Shaping a minibinder against a four-helix bundle protein

The binder covers a surface where aromatic and aliphatic side chains from several helices lie beside a more polar stretch of histidine and glutamine, with loops around the rim. This surface belongs to a ClbS/DfsB family four-helix bundle protein from a Candidatus Heimdallarchaeota archaeon. All structures and outcomes described here are computed, and none has been tested in the laboratory.

The target sequence, possibly one domain of the protein, is: MNEEISLEKKIDNMKKTTEFLLALDESFTLPNGWKTKDLLLHLWSWDDEFVKICQFKMKDSLDKCEFEFQSMKMEYSEWNDYVLDKMKDITFKEAKVKFKETRQKIIGLFEELIKKPEIVEDEKSSYRTDKILDLWQHDKQHLEAGGAKIEF

The starting binder, with 92 residues and three helices, is: QKLTARQLRQFIDPQFEFEKFFFGIFNGDADDEDAEERMDDYIERYEELAEEYWDEFFEEIGADDEDAELTPEQLERFREIQRRFNRAFRRR

The predicted pose of the binder on its target:
């Protein structure tokens, strides 16, 4: 991952990938057969877990963060399948709402996190909060694998 | 939507880097002295299976023109290999 860009630029990049994702119609297709709905639910599921990390770190709490992913004791591909099966009956419109709402929340949390260098610049910070702002690159990888052209 | 061998590589190649990224986040708790060993075991397991399942496939489909549109048969073969890889990786 590229560590040479500013924290503010990383947030701007995530806003750009988010706008691109929200503009996709239902037909965007990834090599593994995922359609737009599947991609948005996949990204939403990880965003939802990372919101928990951000909220935990913002509270400066000693309480342990509770992750659904970690509690399920699944491999990553297993978790991804579990999420899509669990959410198989929601509509594309509902998936888009879930993704948008959670993404707006995590972007807001990122904007607060960059004001706390003791958290985001500390390589020993639990849950690697120093690297969480690179998450826009995950969006980028999926978009490009589906043939999207996006510039930063 | 045109899918090509280049796009299949763009899906698979960075997937491992992001799985390492996520693994580090959820398994990098400062209280766990075994975290580095678990990461090394994860990497070894992933790289061994990826070589077994992907190397020959990508040598075949990318040999001539990685920007050519894939046939439905090539896409189905890719997806079958991915399902087999994921099942094998889940075994312990």
């Amino acid at each position: 991952m590229n560590e040479e860009i500013s924290l503010e630029k990383k947030i701007d990049n995530m806003k750009k990938t988010t706008e691109f994702l929200l503009a996709l119609d239902e037909s965007f297709t990834l090599p593994n057969g995922w359609k737009t709905k599947d991609l948005l639910l996949h990204l939403w599921s990880w965003d939802d877990e990372f919101v928990k990390i951000c909220q935990f770190k913002m509270k400066d709490s000693l309480d342990k963060c509770e992750f659904e992913f970690q509690s399920m004791k699944m491999e990553y591909s297993e978790w991804n399948d579990y999420v899509l099966d669990k959410m198989k009956d929601i509509t594309f419109k509902e998936a888009k709402v879930k993704f948008k709402e959670t993404r707006q929340k995590i972007i807001g949390l990122f904007e607060e996190l960059i004001k706390k260098p003791e958290i985001v610049e500390d390589e020993k910070s639990s849950y690697r909060t120093d690297k969480i702002l690179d998450l826009w690159q995950h969006d980028k990888q999926h978009l490009e694998a589906g043939g999207a052209k996006i510039e930063f | 939507q045109k899918l090509t061998a280049r796009q299949l590589r763009q899906f698979i190649d960075p997937q491992f880097e992001f799985e390492k990224f996520f693994f580090g986040i959820f398994n990098g708790d400062a209280d766990d002295e075994d975290a580095e060993e678990r990461m090394d075991d994860y990497i070894e397991r992933y790289e061994e299976l990826a070589e077994e399942y992907w190397d020959e496939f990508f040598e075949e489909i990318g040999a001539d023109d990685e920007d050519a549109e894939l046939t439905p048969e090539q896409l189905e073969r890719f997806r079958e290999i991915q399902r087999r890889f994921n099942r094998a990786f889940r075994r312990r």

Most of the binder's contacts come from its first helix, with others from its third. Each variant is made from, and compared with, the best design so far, called the working design.

The first variant is I25M/R90Y. Binder Ile25 rests on the target's Phe50, while binder Arg90 hydrogen-bonds to target Ser77 and forms a salt bridge with target Asp81. The pair is expected to hurt badly, and no reliable binding position emerges. Tyrosine cannot replace arginine's charge, a plausible cause, although the methionine may contribute.

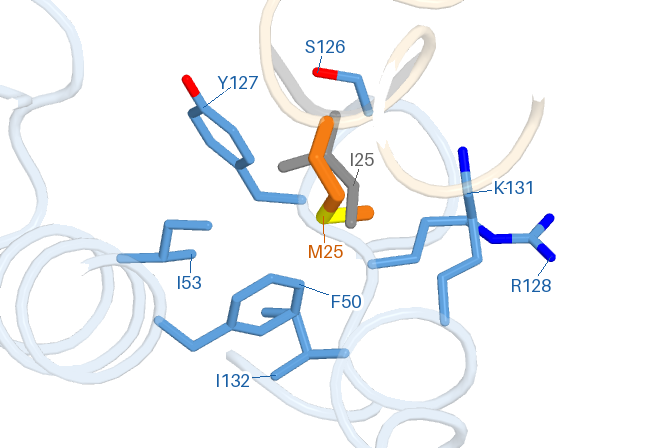
I25M near target Phe50, Lys131 and Ile132, with the old side chain gray, the new one orange and target residues blue. Dashes in these pictures mark polar contacts in a single prediction; the text follows the consensus of the predictions, so the two can differ.

In F21L/I25F/R79F/Q82M, the old Phe21 touches target Lys131 and Leu135, and Ile25 touches target Phe50. Binder Arg79 hydrogen-bonds to the backbone of target Pro31, and binder Gln82 grazes target Asn32. The modelled interface deteriorates sharply, leaving the binder's placement uncertain. Crowding at position 25 or loss of the arginine's hydrogen bond could be responsible.

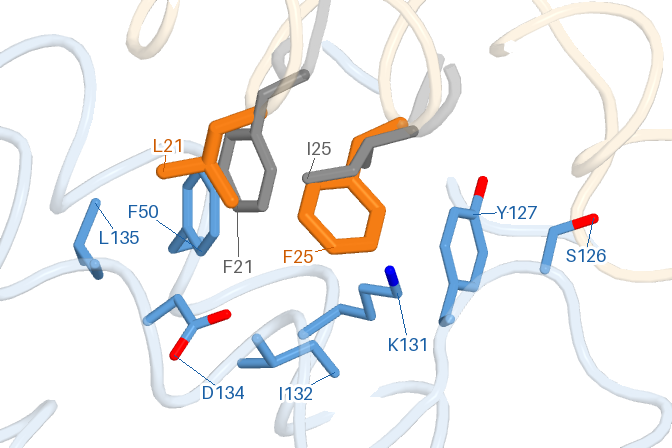
I25F and F21L beside target Phe50, Lys131 and Leu135.

L3Y/F21L/D31E alters binder Leu3, which brushes the target loop from Thr29 to Pro31, along with Phe21 again and Asp31, which has no lasting contact. The modelled interface improves, and this becomes the working design. The new Tyr3 hydrogen-bonds to the backbone of target Thr29 and Leu30 and lies against that loop's Leu30 and Pro31. Leu21 keeps the contact with target Lys131, and Glu31 just reaches target Lys124. A firmer hold by the tyrosine is the likeliest explanation, though its effect is not isolated.

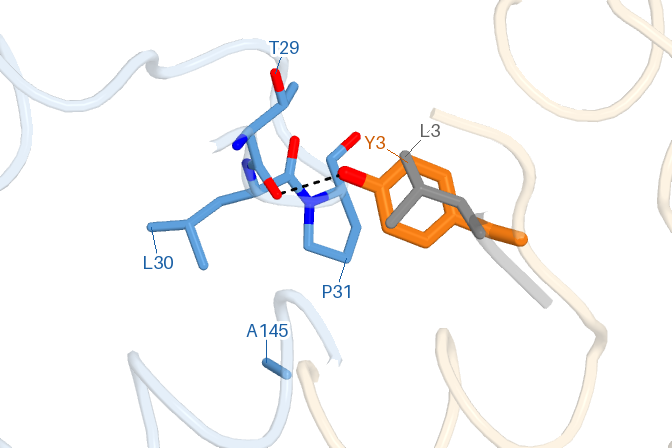
L3Y beside target Thr29, Leu30 and Pro31.

F23M/R45P/N86G changes a phenylalanine against target Tyr76, an arginine paired with target Glu75 and an asparagine against target Ser77. These mutations are expected to hurt considerably. Met23 retains the old contacts, but Pro45 loses the salt bridge and Gly86 hardly reaches the target. Proline and glycine both tend to destabilize helices, so the binder's own fold may also suffer.

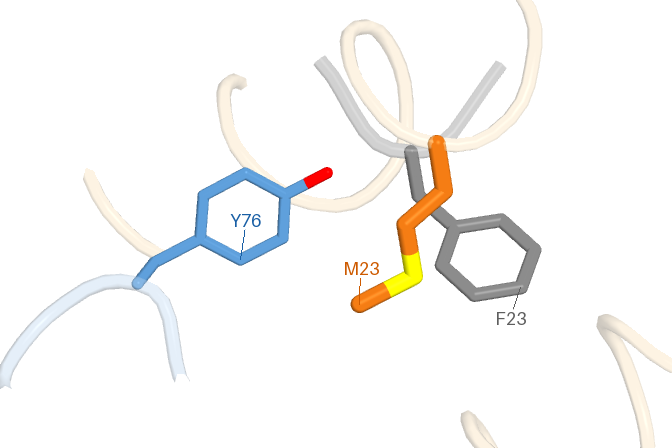
F23M beside target Tyr76.

Next comes F26N/D29P/F78Y/F89Y. Binder Phe26 sits in the target's hydrophobic patch, among Trp46, Phe50, Ile53, Phe67 and Phe69. Binder Asp29 hydrogen-bonds to target Ser126, and the other two phenylalanines touch target Pro31 and Glu75. Here the modelled interface deteriorates. Asn26 makes only glancing contacts, Pro29 moves to target Lys124, Tyr78 stays on target Pro31 and Tyr89 disengages. Poorer coverage of the patch may be part of the cost.

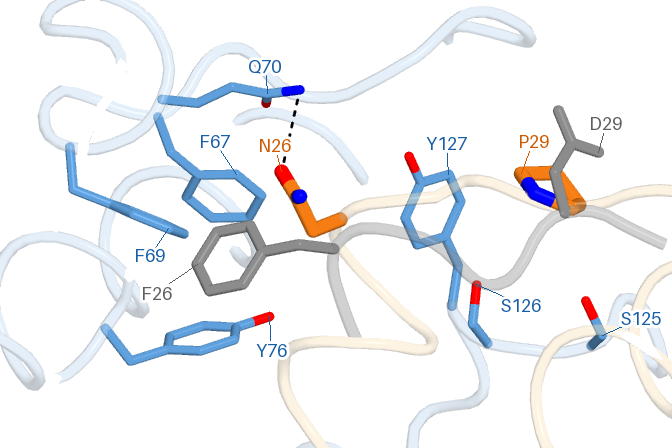
F26N and D29P with target Phe67, Phe69 and Ser126.

F26Y/R45N/F78L involves the same patch residue, the salt bridge to target Glu75 and the ring against target Pro31. It is expected to hurt greatly, and the complex has no dependable arrangement. Burying a tyrosine hydroxyl could be costly, but so could either accompanying mutation.

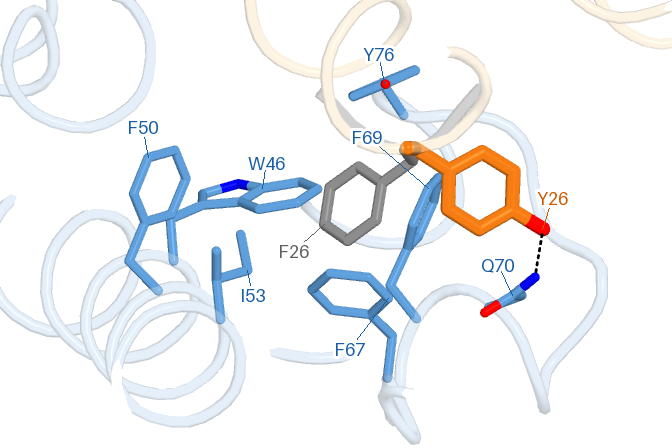
F26Y among target Trp46, Phe50, Ile53 and Phe69.

In F22W/F26V/E31Y, binder Phe22 starts against target Trp46, Phe50, Tyr76, Leu135 and His138, with binder Phe26 alongside and Glu31 near target Lys124. The modelled interface is about as good as before, so the working design stays. The binder shifts: Trp22 takes over target Ile53, Phe67 and Phe69, Val26 touches target Phe67 and Tyr127, and Tyr31 has no steady partner. The larger ring appears to compensate for its smaller neighbour.

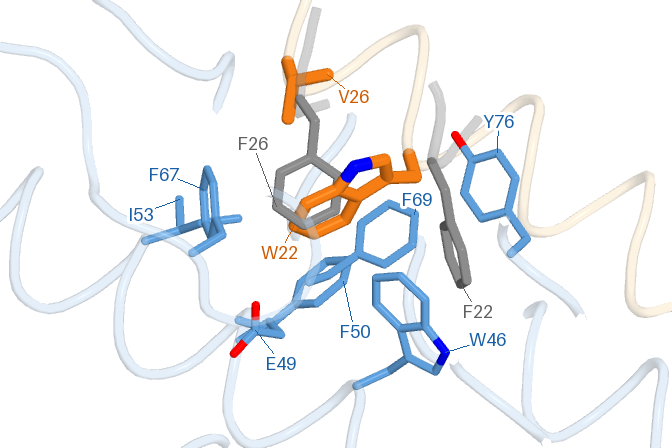
F22W and F26V with target Trp46, Phe50, Phe67 and Tyr76.

I25V/R45K concerns the isoleucine, now against target Phe50, Lys131 and Ile132, and the arginine paired with target Glu75. It is expected to make little difference and is not kept. Valine reaches the same residues and lysine preserves the salt bridge, probably because each retains the original chemistry.

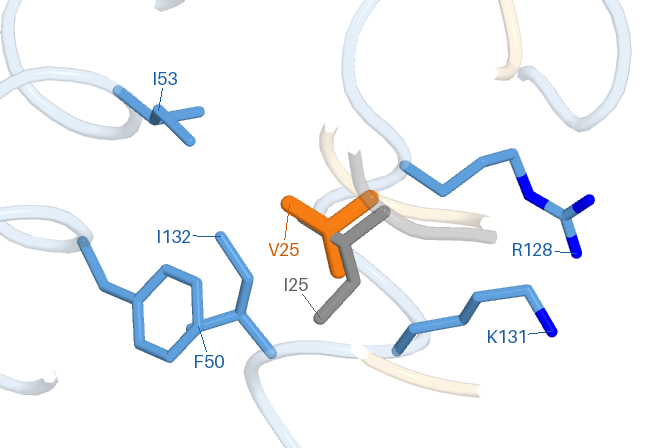
I25V beside target Phe50, Lys131 and Ile132.

F22P/F23Y/Q82L/F89W replaces two rings that touch target Tyr76, the glutamine near target Asn32 and the ring on target Glu75. The modelled interface deteriorates. In a shifted position, Leu82 meets target Asn32 and Trp89 hydrogen-bonds to target Glu75, but neither Pro22 nor Tyr23 holds the target. Proline probably both vacates the patch and distorts the first helix.

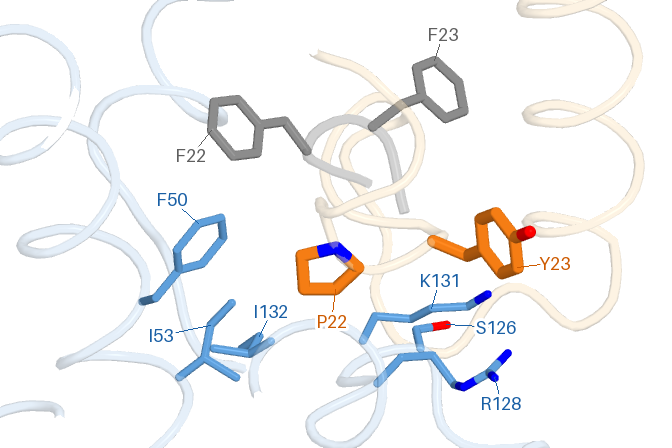
F22P and F23Y near target Phe50, Ile53 and Lys131, with the old binder overlaid on the new pose.

With L8F/F18L, the old leucine touches target Pro31 and the old phenylalanine touches target Gln137, His138 and Gln141. The exchange is expected to hurt severely. The binder cannot be placed with confidence, so no contacts show whether added bulk at position 8 or lost bulk at 18 matters more.

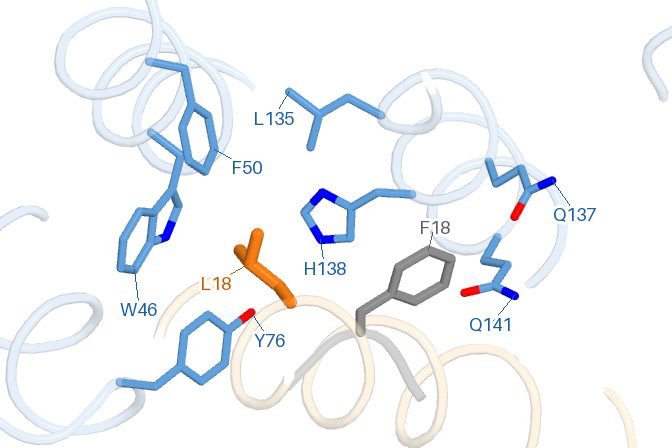
F18L near target Gln137, His138 and Gln141.

P14L/E17N changes a first-helix proline against target Gln141 and a glutamate with no steady partner. The mutations are expected to help, and both enter the working design. Leu14 reaches target His142 as well as Gln141, and Asn17 hydrogen-bonds to that glutamine. Further along, binder Ile25 gains a backbone hydrogen bond with target Arg128. A more regular helix and the added polar contact may both contribute.

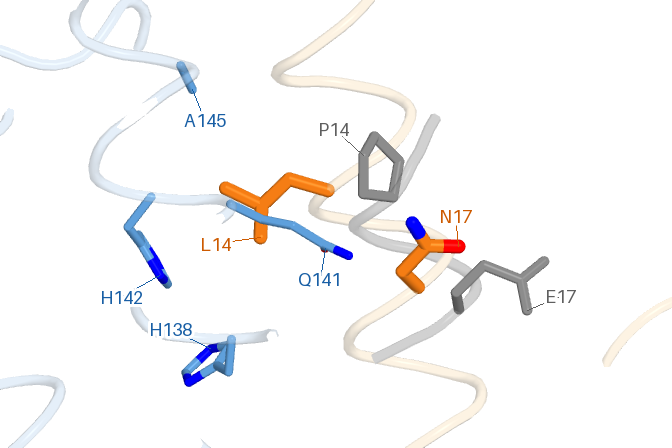
P14L and E17N beside target Gln141 and His142.

In G24S/A30G, the glycine skims target Arg128 and Lys131, and the alanine touches target Glu123 and shares a backbone hydrogen bond with it. The modelled interface is essentially unchanged, and neither mutation is retained. Ser24 remains peripheral, and Gly30 keeps the hydrogen bond, which needs no side chain.

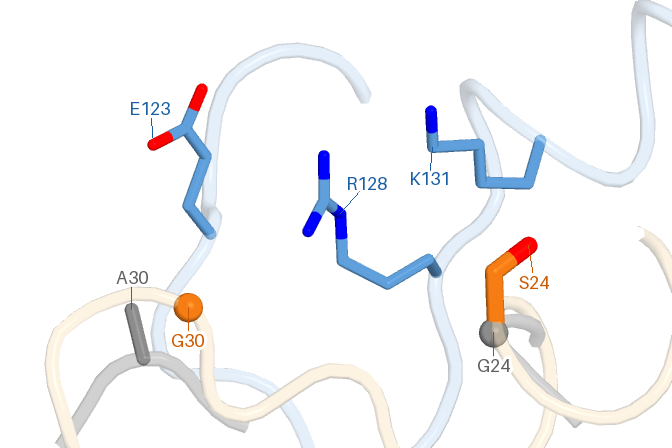
A30G and G24S with target Glu123, Arg128 and Lys131.

E19D/D29N alters acidic residues that now only brush target Tyr76 and the target loop from Glu123 to Ser126. It is expected neither to help nor to hurt, and the working design stands. Asp19 settles against target Tyr76, and Asn29 hydrogen-bonds to the backbone of target Lys124. Such edge contacts may gain little over contact with water.

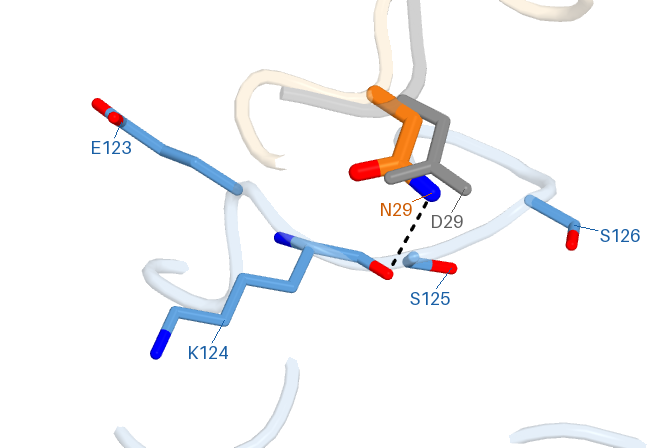
D29N beside target Glu123, Lys124, Ser125 and Ser126.

L21E/F26N replaces the leucine on target Lys131 and the phenylalanine in the hydrophobic patch. The modelled interface holds roughly level, and the pair is not adopted. Glu21 forms a salt bridge with target Lys131, while Asn26 touches target Phe69 and hydrogen-bonds to the backbone of target Met74. These polar contacts may offset the lost ring, suggesting that the cost of F26N depends on its company.

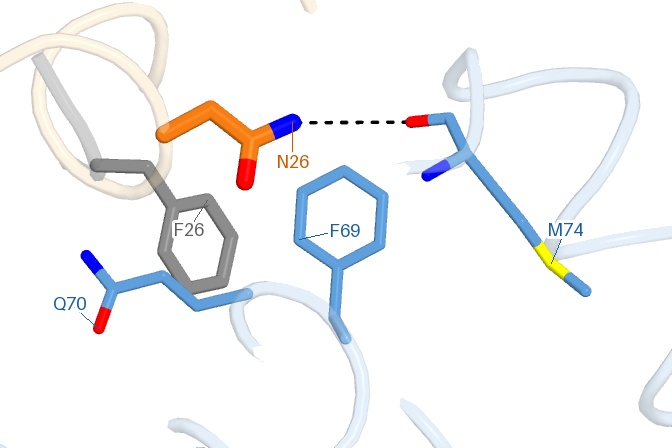
F26N near target Phe69, Gln70 and Met74, with the old binder overlaid on the new pose.

For L14S/F18L/E19I, the leucine starts on target Gln141 and His142, the phenylalanine on target His42, Trp46, Tyr76 and His138, and the glutamate near target Tyr76. Little net change is expected, and the working design remains. Ser14 keeps target Gln141, Leu18 keeps all its partners but target His42, and Ile19 lies against target Tyr76. Leucine is thus tolerated at position 18 here, which points to L8F or the different background as the earlier difficulty.

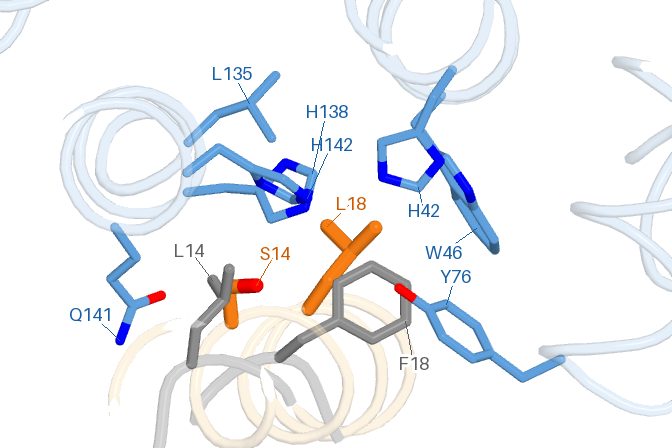
F18L and L14S with target Trp46, Tyr76, His138 and Gln141.

Y3K/F26I/E31H/R79H changes the tyrosine and arginine that hydrogen-bond to the loop around target Pro31, the patch phenylalanine, and a glutamate against target Lys124. The modelled interface deteriorates greatly, with no trustworthy placement. Weakening the hold on the loop and the patch together is a plausible cause.

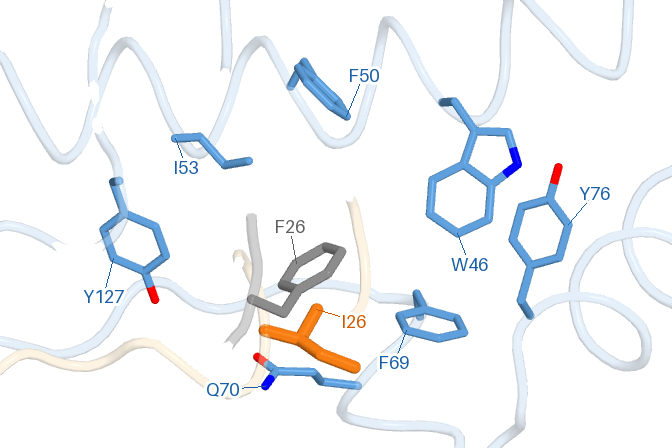
F26I among target Trp46, Phe50, Ile53 and Tyr127.

In A5L/L14V/F18Q/A30G, binder Ala5 has no steady contact, Leu14 touches target Gln141 and His142, binder Phe18 lies by target His42, Trp46, Tyr76 and His138, and binder Ala30 bonds to target Glu123. The modelled interface improves, and all four mutations join the working design. Gln18 hydrogen-bonds to target His42 and His138, Val14 keeps the leucine's partners, Gly30 bonds to the backbone of target Lys124, and Leu5 stays out of contact. Giving the histidines a polar partner is an attractive explanation, though glutamine is not tested alone.

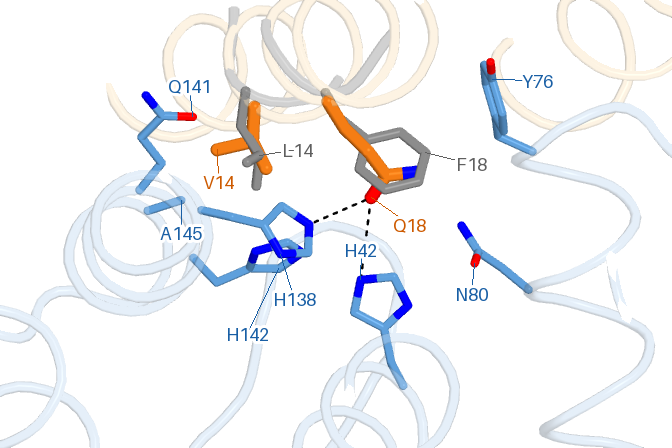
F18Q and L14V with target His42, His138, Gln141 and His142.

V14L/D64E/Q82M changes the valine on target Gln141 and His142, a loop aspartate with no lasting contact, and the glutamine that grazes target Asn32. The combination is expected to hurt substantially. Leu14 loses target His142, neither Glu64 nor Met82 engages, and binder Tyr3 loses a hydrogen bond to target Thr29. Leucine served at position 14 earlier, so these modest differences do not explain so large a decline.

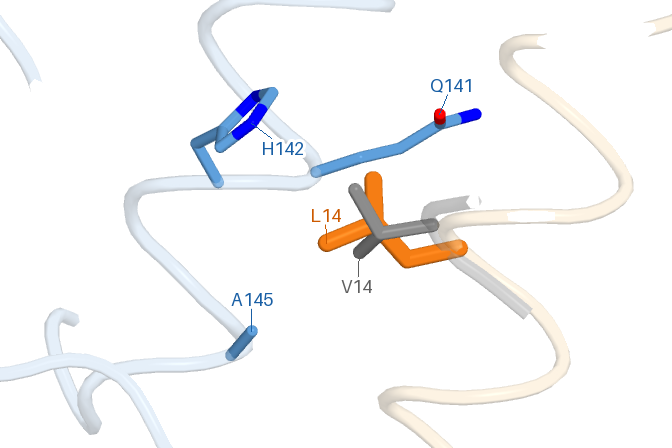
V14L beside target Gln141, His142 and Ala145.

The best design overall carries L3Y/A5L/P14V/E17N/F18Q/F21L/A30G/D31E. Its interface is predicted with confidence and is modelled as far better than the starting one.

Its sequence is: QKYTLRQLRQFIDVQFNQEKLFFGIFNGDGEDEDAEERMDDYIERYEELAEEYWDEFFEEIGADDEDAELTPEQLERFREIQRRFNRAFRRR

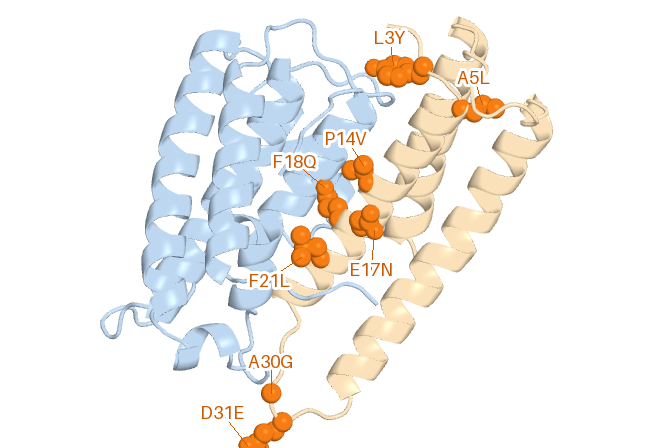
The whole final complex, with the target pale blue, the binder pale orange and side chains that differ from the start as orange spheres.

The predictions favor a first helix that is hydrophobic where it crosses the target's Trp46 and Phe50. Binder Phe22, Ile25 and Phe26 fill this role, and valine is tolerated at 25. Smaller residues at 26 break even only alongside apparent compensation, from binder Trp22 or Glu21. Toward the target's histidines and Gln141, the favored combination is valine at 14, asparagine at 17 and a hydrogen-bonding glutamine at 18, with leucine at 21 resting on target Lys131.

At the rim, the predictions favor binder Tyr3, Phe11, Phe78 and Arg79 around target Pro31, backbone hydrogen bonds from binder positions 28 and 30 to target Ser126 and Lys124, and binder Arg90 against target Ser77 and Asp81. They disfavor variants that put proline at helical positions 22 or 45, glycine at 86 or phenylalanine at 8, or that remove the arginines at 79 and 90. Because every variant combines mutations, these preferences are firmer for the combinations than for any single residue.